The target is eL31, a protein of the large ribosomal subunit, from an unclassified Candidatus Bathyarchaeota archaeon.

Its sequence: MSGEETSEERVITINLKRIWEYSGRVRAPKAVRFVREQAARHLKTNPENVKIDEELNRYIWSRGLKHPPRKVRVKAERTEEDMYVLKLAG

The starting binder, an antibody Fv: VH: QVQLVQSGAEVKKPGASVKVSCKAFGYTITDSFIHWVRQAPGQGLEWVGWIDVDLDLTNYAQKFQGRVTMTRDTSISTAYMELSRLRSDDTAVYYCARLNLITGGLDIWGQGTMVTVSS VL: DIQMTQSPSSVSASVGDRVTIACRASESIDDDLNWYQQRPGKAPQLLIYAASKLQSGVPSRFSGSGSGTDFTLTINSLQPEDFATYYCQQYFTGTWTFGGGTKLEIK

In silico complex, binder last:
């Protein structure tokens, strides 16, 4: 890897059905963390290298602690070698 | 033993900014969300927003969107709230409070920081 | 935003009295309701969470009930330290809101 930023963008659909198995009060926090982890697996990077943007965070939290979306589509934008920002995809 | 300690009172002019600090003692601040709640003199409580201290992610009340920034410095166990473009109706006591995810409540509160905005 | 309406806005009572404070949500919030006590000049303190569950260290004379839109805080046998302002607060949505408060005063 030359250290150049690539223009590659990926749209990833993440199923959150498993999050609904947890106690309601922890669902939104766990959903955000699960999205970050699943995207990292897809992008072949560490979760620490994947940042959630504010709009995506707000979307996951929009129905409070207990009612995250059942699934979410995210767009991964590369910012540096093995670093990404996740944004809400339409 | 667990407590949140806030910075001291501030007096500001309209148009200025203020940054209030909230230092955690007796627990690991990255295990928590820090909420900010304000109270104008003689008035009720108003939610400003929260920060997920671990992920450095925030959520703000619509009323404050664009004027508030919540940050943290985990190396000194401290959360911050900065409010810009102050006006007289921003005069209030600003509290930080810890969200307890087991209960869903704000179980530890700072002592409050009085911010006075006067023309 | 979900509006939280408290009633009464103030109440006068004597030590030993039983007091009931109401909180109504503008739409159903299940049991996602907290109650806080704020003594004069002090920060709020959590009393009740999930509508009816007592926070650790809170005396058993406090109780909460309700679900959906109508909620009640009850204080049995008032003590001098209970004269304070009480707030309900919903966390059902991503936008948290407090009720306007109920001030409990000595008669």
């Amino acid at each position: 890897m030359s250290g150049e930023e690539t223009s590659e963008e990926r749209v990833i659909t993440i199923n959150l059905k498993r999050i609904w198995e947890y106690s309601g009060r922890v669902r939104a926090p766990k959903a955000v963390r699960f999205v970050r982890e699943q995207a990292a697996r897809h992008l072949k990077t560490n979760p620490e290298n994947v940042k959630i943007d504010e709009e995506l965070n707000r979307y996951i939290w929009s129905r409070g602690l207990k009612h995250p979306p059942r699934k979410v589509r995210v767009k991964a934008e590369r910012t540096e070698e093995d670093m990404y920002v996740l944004k809400l995809a339409g | 033993q667990v407590q949140l300690v806030q910075s001291g009172a501030e007096v500001k002019k309209p148009g200025a900014s203020v940054k209030v600090s909230c230092k955690a003692f007796g627990y690991t601040i990255t295990d928590s969300f820090i909420h900010w709640v304000r109270q104008a003199p003689g008035q009720g409580l108003e939610w400003v927003g929260w920060i997920d201290v671990d992920l450095d992610l925030t959520n703000y009340a619509q009323k404050f969107q664009g004027r508030v920034t919540m940050t943290r410095d985990t190396s000194i166990s401290t959360a911050y709230m900065e409010l810009s473009r102050l006006r007289s109706d921003d005069t209030a006591v600003y509290y930080c409070a810890r969200l307890n995810l087991i209960t869903g409540g704000l179980d530890i509160w700072g002592q409050g920081t009085m911010v006075t905005v006067s023309s | 935003d979900i509006q939280m309406t408290q009633s009464p806005s103030s109440v006068s009572a004597s030590v030993g009295d039983r007091v009931t404070i109401a909180c109504r949500a503008s739409e159903s919030i299940d049991d996602d309701l907290n109650w806080y006590q704020q003594r004069p000049g002090k920060a709020p303190q959590l009393l009740i969470y999930a509508a009816s569950k007592l926070q650790s260290g809170v005396p058993s004379r406090f109780s909460g009930s309700g679900s959906g839109t109508d909620f009640t805080l009850t204080i049995n046998s008032l003590q001098p330290e209970d004269f304070a302002t009480y707030y309900c607060q919903q966390y059902f949505t991503g936008t948290w809101t407090f009720g306007g408060g109920t001030k409990l005063e000595i008669k």

The site spans helices carrying Pro29, Arg33, Arg36, Asn57 and Trp61, a strand carrying Ile52, and loops carrying Arg25, Leu65 and Lys66. Binder residues are marked heavy or light, and unmarked residues belong to the target. Numbering runs sequentially along each chain. All structures and binding effects here are computed, so experiments might tell a different story.

## Round 1

What happens when the starting design, our first baseline, takes heavy D52E, heavy G104Q and light D32M? Predicted binding diminishes sharply. Heavy Asp52 and light Asp32 form salt bridges with Arg33 and Lys66 respectively, and heavy Gly104 grazes Arg25. The variant cannot be placed reliably, but uncharged methionine could not keep the Lys66 bridge.

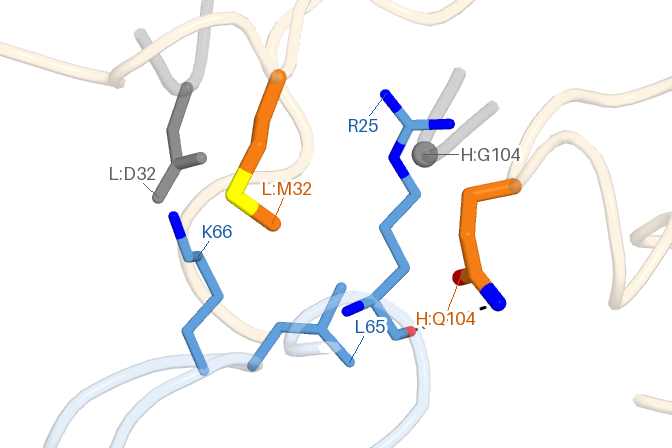
Light D32M and heavy G104Q, with old side chains gray, new ones orange, and target Arg25, Leu65 and Lys66 blue. The close-ups each come from a single predicted structure, whose polar contacts are dashed; the description keeps to bonds found in a majority of the models.

## Round 2

How do light F92Y and T93G fare? They are expected to help binding, and both join the baseline. Light Tyr92 rests against His67 as phenylalanine does, while light Gly93 still skims Arg63 and Gly64 but no longer Ser62. Such similar contacts leave the gain unexplained, though glycine may let the loop relax.

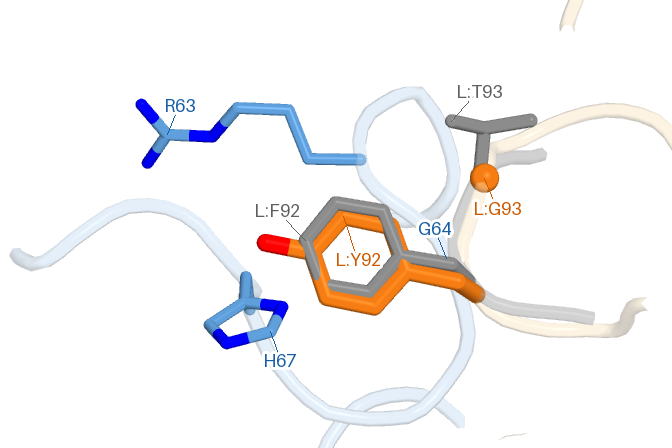
Light F92Y and T93G beside Arg63, Gly64 and His67.

## Round 3

What comes of heavy W50V with L57F? The pair is expected to hurt binding badly. In the baseline, heavy Trp50 lies against Trp61, and heavy Leu57 against Ile52 and Asn57. No dependable pose emerges, so a cavity from valine or crowding from phenylalanine remains a guess.

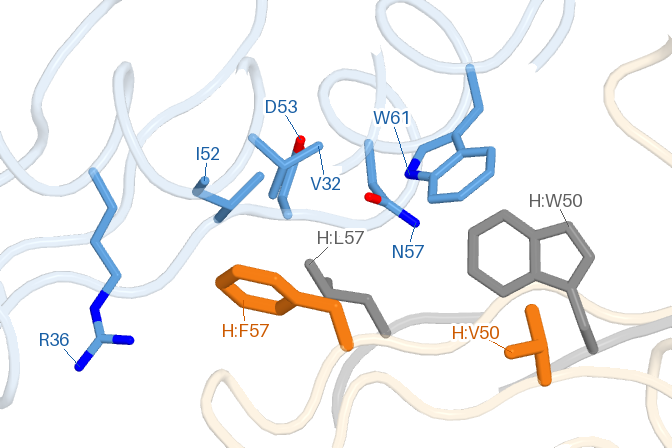
Heavy W50V and L57F with Ile52, Asn57 and Trp61.

## Round 4

Do heavy F33W and L101M suit the site? They are predicted to diminish binding greatly. Heavy Phe33 and heavy Leu101 both meet Pro29, and the phenylalanine also reaches Trp61. A larger ring may not fit there, but the variant's placement is too uncertain to tell.

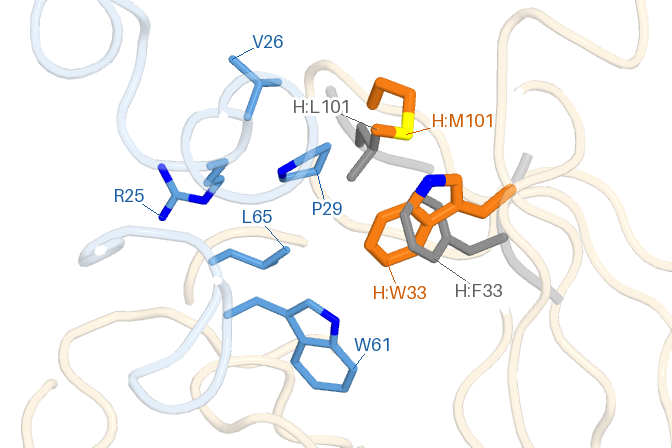
Heavy F33W and L101M near Val26, Pro29 and Trp61.

## Round 5

What about heavy L57H, heavy I102E and light A50D? Binding is expected to suffer severely. Beforehand, heavy Leu57 touches Ile52 and Asn57, heavy Ile102 has a backbone hydrogen bond with Arg25, and light Ala50 brushes that arginine. The new contacts cannot be read with confidence, but adding acids near a basic residue evidently guarantees nothing.

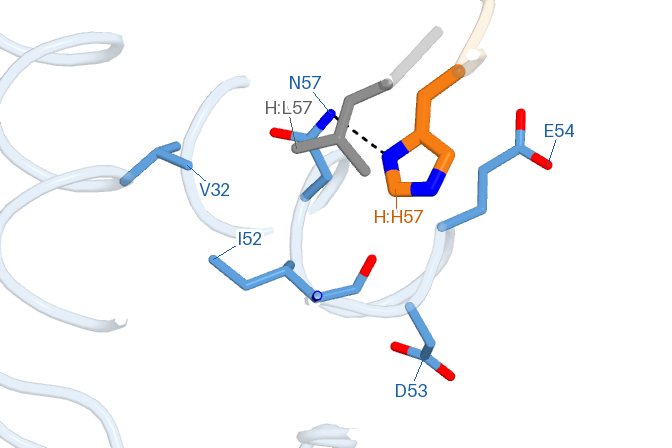
Heavy L57H among Val32, Ile52 and Asn57.

## Round 6

Where do heavy D54Y and L57T lead? They are predicted to diminish binding. Heavy Tyr54 leans on Arg33 where aspartate forms a salt bridge, while heavy Thr57 stays against Ile52 and Asn57. Heavy Leu55 gains Val32 and light Tyr91 hydrogen-bonds to Arg25, but the lost charge pair may outweigh these additions.

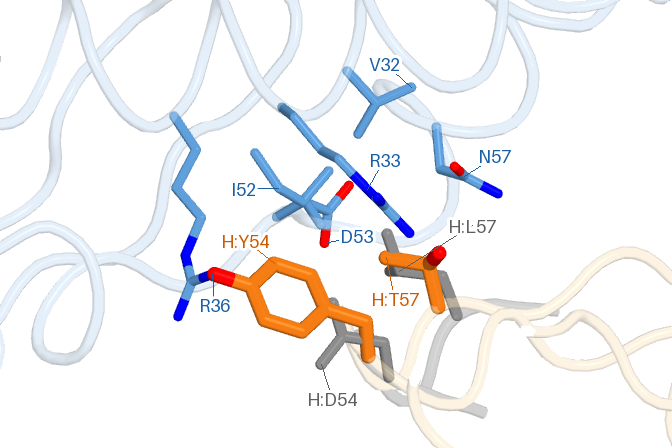
Heavy D54Y and L57T with Arg33, Arg36, Ile52 and Asn57.

## Round 7

How does the design take heavy V53P and light Y91D? A large drop in binding is predicted. Light Tyr91 lies across Arg25 and Leu65, whereas aspartate hardly reaches Leu65. Heavy position 53 makes no lasting target contact either way, though proline could distort its loop.

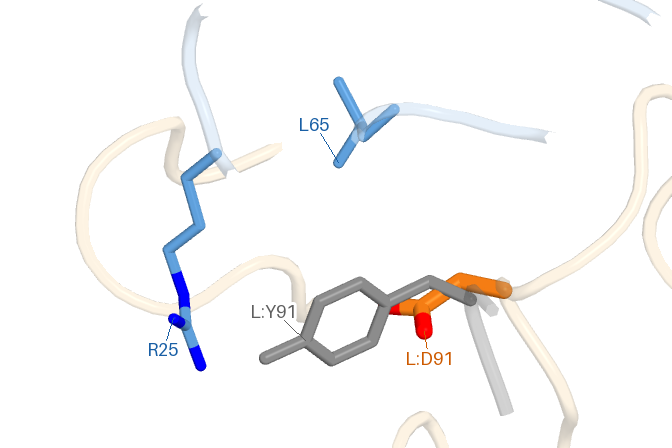
Light Y91D beside Arg25 and Leu65.

## Round 8

What do heavy I102W and G104K bring? They are expected to hurt binding. Heavy Lys104 reaches Val26, but heavy Trp102 loses the backbone hydrogen bond with Arg25, and heavy Leu101 leaves Pro29. The lysine also replaces a glycine bordering Arg25, where positive charge is plausibly unwelcome.

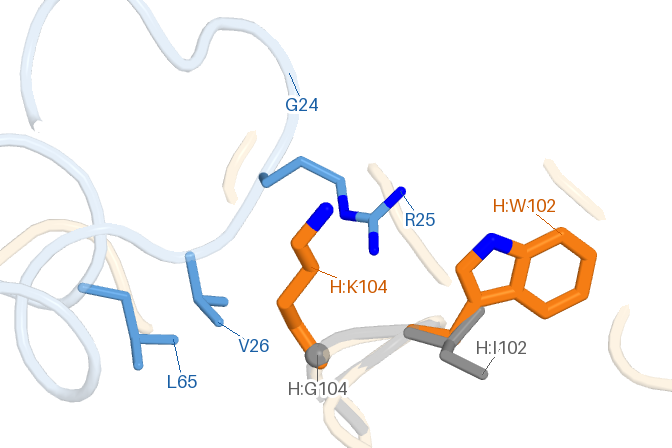
Heavy I102W and G104K near Arg25, Val26 and Leu65.

## Round 9

What if heavy W50V and D52E return alongside heavy T103I? The combination is predicted to diminish binding steeply. The original residues supply contact with Trp61, a salt bridge to Arg33 and a faint touch on Arg25, respectively. Without a trustworthy pose, the cause stays open, although both returning mutations also appear in earlier large losses.

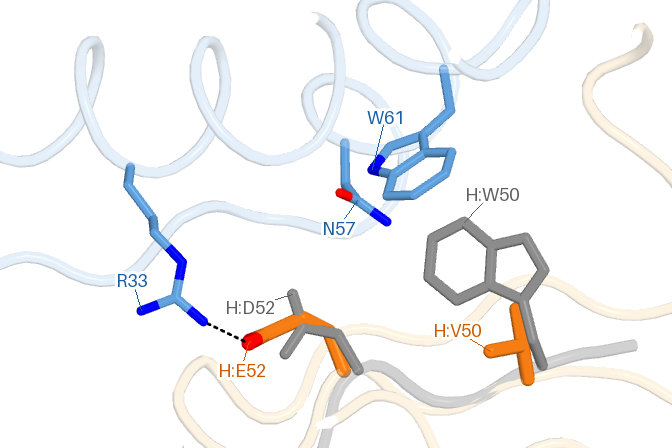
Heavy W50V and D52E with Arg33, Asn57 and Trp61.

## Round 10

How does light Y91D behave when paired with light W96F? Together they are expected to hurt binding. Light Asp91 and light Asp32 now form salt bridges with Arg25, and light Tyr92 bonds to Leu65, backbone to backbone. However, Leu65 loses the ring of light Tyr91 and its glancing contact with light Trp96, suggesting that covering this leucine matters.

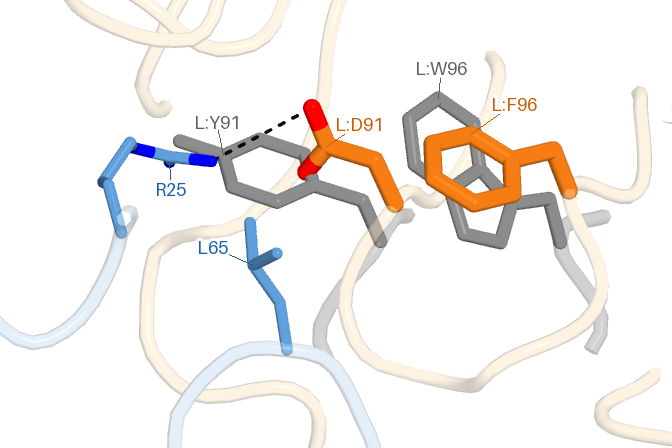
Light Y91D and W96F beside Arg25 and Leu65.

## Round 11

What follows from heavy D52K and G104D? Modelled binding falls a long way. Lysine replaces the acid paired with Arg33, and aspartate replaces the glycine near Arg25. Repulsion from Arg33 is a reasonable suspicion, though the variant has no reliable pose to confirm it.

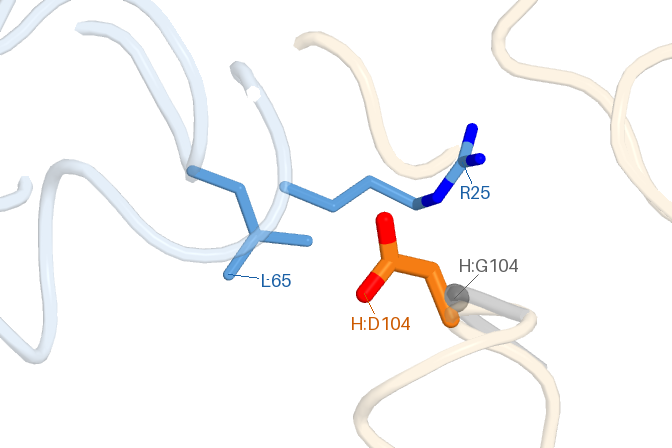
Heavy G104D near Arg25 and Leu65, with the variant laid onto the earlier design's pose.

## Round 12

Which way do heavy L101F, light Y92L and light G93T move things? They are predicted to diminish binding. Heavy Phe101 keeps Pro29 and adds Val26, while light Thr93 only skims the target. Light Leu92 trades contact with His67 for a backbone hydrogen bond to Leu65, and heavy Thr58 loses its backbone bond with Asn57. Either loss could contribute.

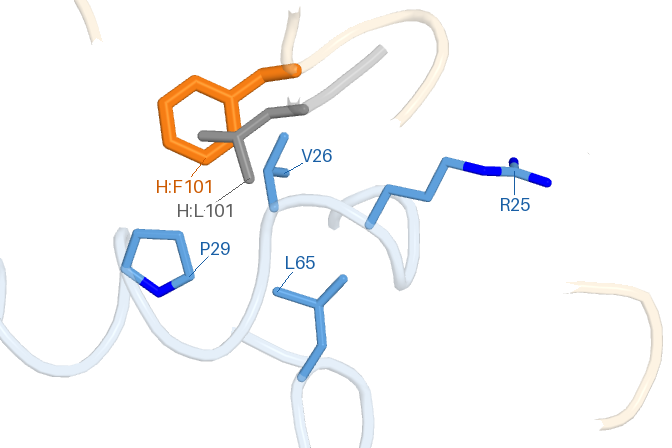
Heavy L101F among Arg25, Val26, Pro29 and Leu65.

## Round 13

What is the effect of heavy L57V with light G93E? It is expected to hurt binding considerably. The contacts do not show why: heavy Val57 retains Ile52 and Asn57, heavy Leu55 gains Val32, and light Glu93 merely brushes Ser62, Arg63 and Gly64. Losing glycine's flexibility is one possibility.

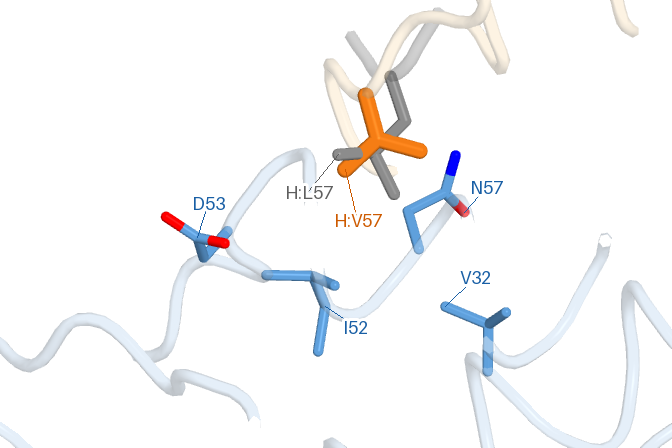
Heavy L57V with Val32, Ile52 and Asn57.

## Round 14

How do heavy I102R and G104E turn out? They are predicted to boost binding and enter the baseline. Where glycine only grazes Arg25, heavy Glu104 forms a salt bridge and also nestles against Val26 and Leu65. Light Asp31 and light Asp32 pair with Arg25 too. Heavy Arg102 gives up the backbone bond with Arg25 and makes no persistent contact, while heavy Leu101 shifts from Pro29 to Val26. The acidic cluster probably drives the gain, though neither mutation is tested alone.

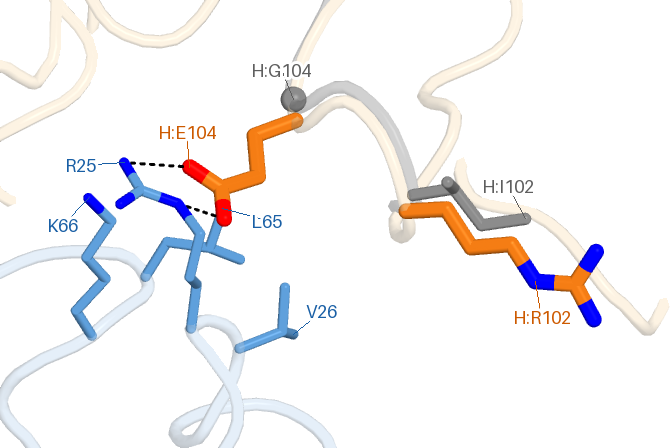
Heavy I102R and G104E near Arg25, Val26, Leu65 and Lys66.

## Round 15

What about making heavy L55Y and L57Q? A steep decline in binding is expected. Heavy Leu55 lies along Arg33 and Arg36, and heavy Leu57 meets Ile52 and Asn57. Arginine's carbon stem offers a nonpolar surface, so more polar replacements may suit this patch poorly, but their placement is unresolved.

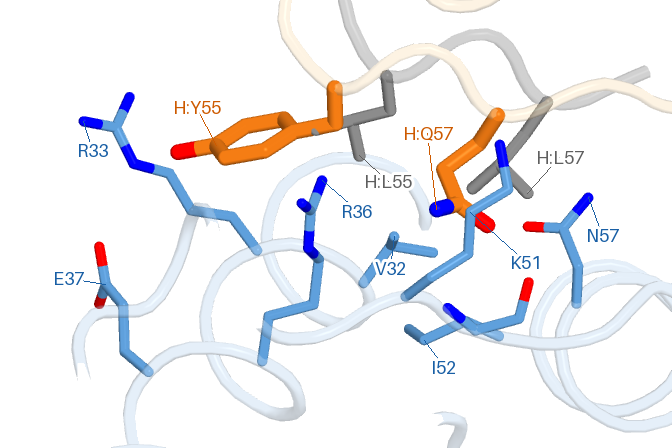
Heavy L55Y and L57Q with Arg33, Arg36, Ile52 and Asn57.

## Round 16

What results from heavy F33L, heavy L57V and light G94W? The trio is expected to help binding and is carried forward. Light Trp94 exchanges glycine's backbone hydrogen bond with Ser62 for contact with Arg58 and Trp61. Heavy Leu33 keeps Trp61 but releases Pro29, and heavy Val57 retains Ile52 and Asn57.

Nearby, heavy Thr30 and heavy Asp54 gain backbone hydrogen bonds with Arg33 and Arg36 respectively, and the aspartate settles against Arg33. Heavy Thr58 loses its bonds to Glu54 and Asn57, and heavy Glu104 leaves Val26. The broad tryptophan ring may repay these losses, but the credit belongs to the set.

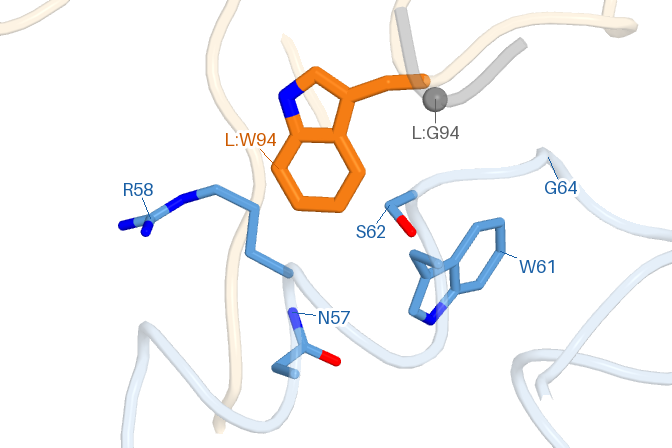
Light G94W beside Arg58, Trp61 and Ser62.

## Round 17

How does the baseline respond to heavy D52N and L99W? They are predicted to diminish binding markedly. Heavy Asn52 loses the Arg33 salt bridge and just brushes Pro29, while heavy Trp99, like leucine, scarcely meets Leu65. Heavy Thr30 and heavy Asp54 lose contacts with Arg33, and heavy Leu33 leaves Trp61, although light Tyr92 gains a backbone bond with Gly64. The missing charge may have organized this region.

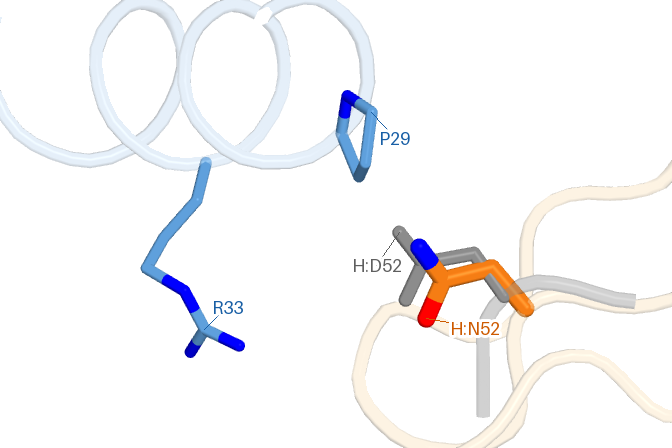
Heavy D52N near Pro29 and Arg33.

## Round 18

What do heavy T30V, L55E and L101F do together? They are expected to hurt binding greatly. Heavy Glu55 keeps leucine's contacts and adds salt bridges to Arg33 and Arg36, and heavy Thr58 regains Asn57. Yet heavy Asp52 loses its Arg33 bridge, and heavy Asp54 loses its Arg33 contact and backbone bond with Arg36. Heavy Val30 and heavy Phe101 also forfeit backbone bonds, with Arg33 and Lys30 respectively. The new acid may compete with its neighbours for the same arginines.

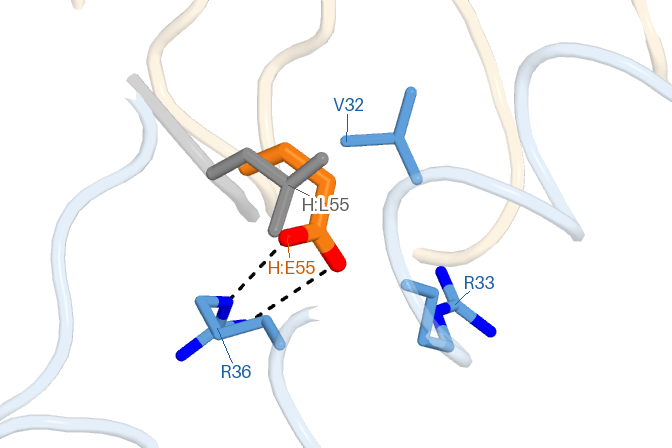
Heavy L55E with Val32, Arg33 and Arg36.

## The resulting design

The best design comes from round 16 and is predicted to bind far better than the start. It carries heavy F33L, L57V, I102R and G104E, with light F92Y, T93G and G94W, and its interface is modelled with confidence.

Its sequence: VH: QVQLVQSGAEVKKPGASVKVSCKAFGYTITDSLIHWVRQAPGQGLEWVGWIDVDLDVTNYAQKFQGRVTMTRDTSISTAYMELSRLRSDDTAVYYCARLNLRTEGLDIWGQGTMVTVSS VL: DIQMTQSPSSVSASVGDRVTIACRASESIDDDLNWYQQRPGKAPQLLIYAASKLQSGVPSRFSGSGSGTDFTLTINSLQPEDFATYYCQQYYGWTWTFGGGTKLEIK

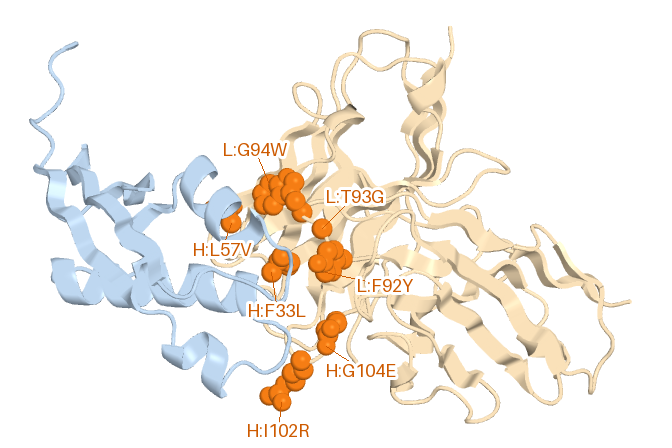
The whole final complex, with the target pale blue, the binder pale orange and side chains that differ from the start as orange spheres.

The predictions favor precisely placed acids: heavy Asp52 for Arg33, heavy Asp54 for Arg36, heavy Glu104 for Arg25, and aspartates at light positions 30 to 32 for Lys66 and Arg25. They also favor nonpolar cover, with heavy Leu33, heavy Trp50 and light Trp94 around Trp61, and light Tyr91 over Leu65. Aliphatic side chains suit heavy positions 55, 57 and 101, facing Val32, Ile52 and Pro29 respectively, while tyrosine and glycine suit light positions 92 and 93.

Because the mutations come in groups, these individual preferences are inferences. With that caution, the predictions argue against replacing heavy Asp52, even with glutamate, shrinking heavy Trp50 or light Tyr91, putting positive charge at heavy position 104, or adding an acid beside Arg33 and Arg36 when they already have partners.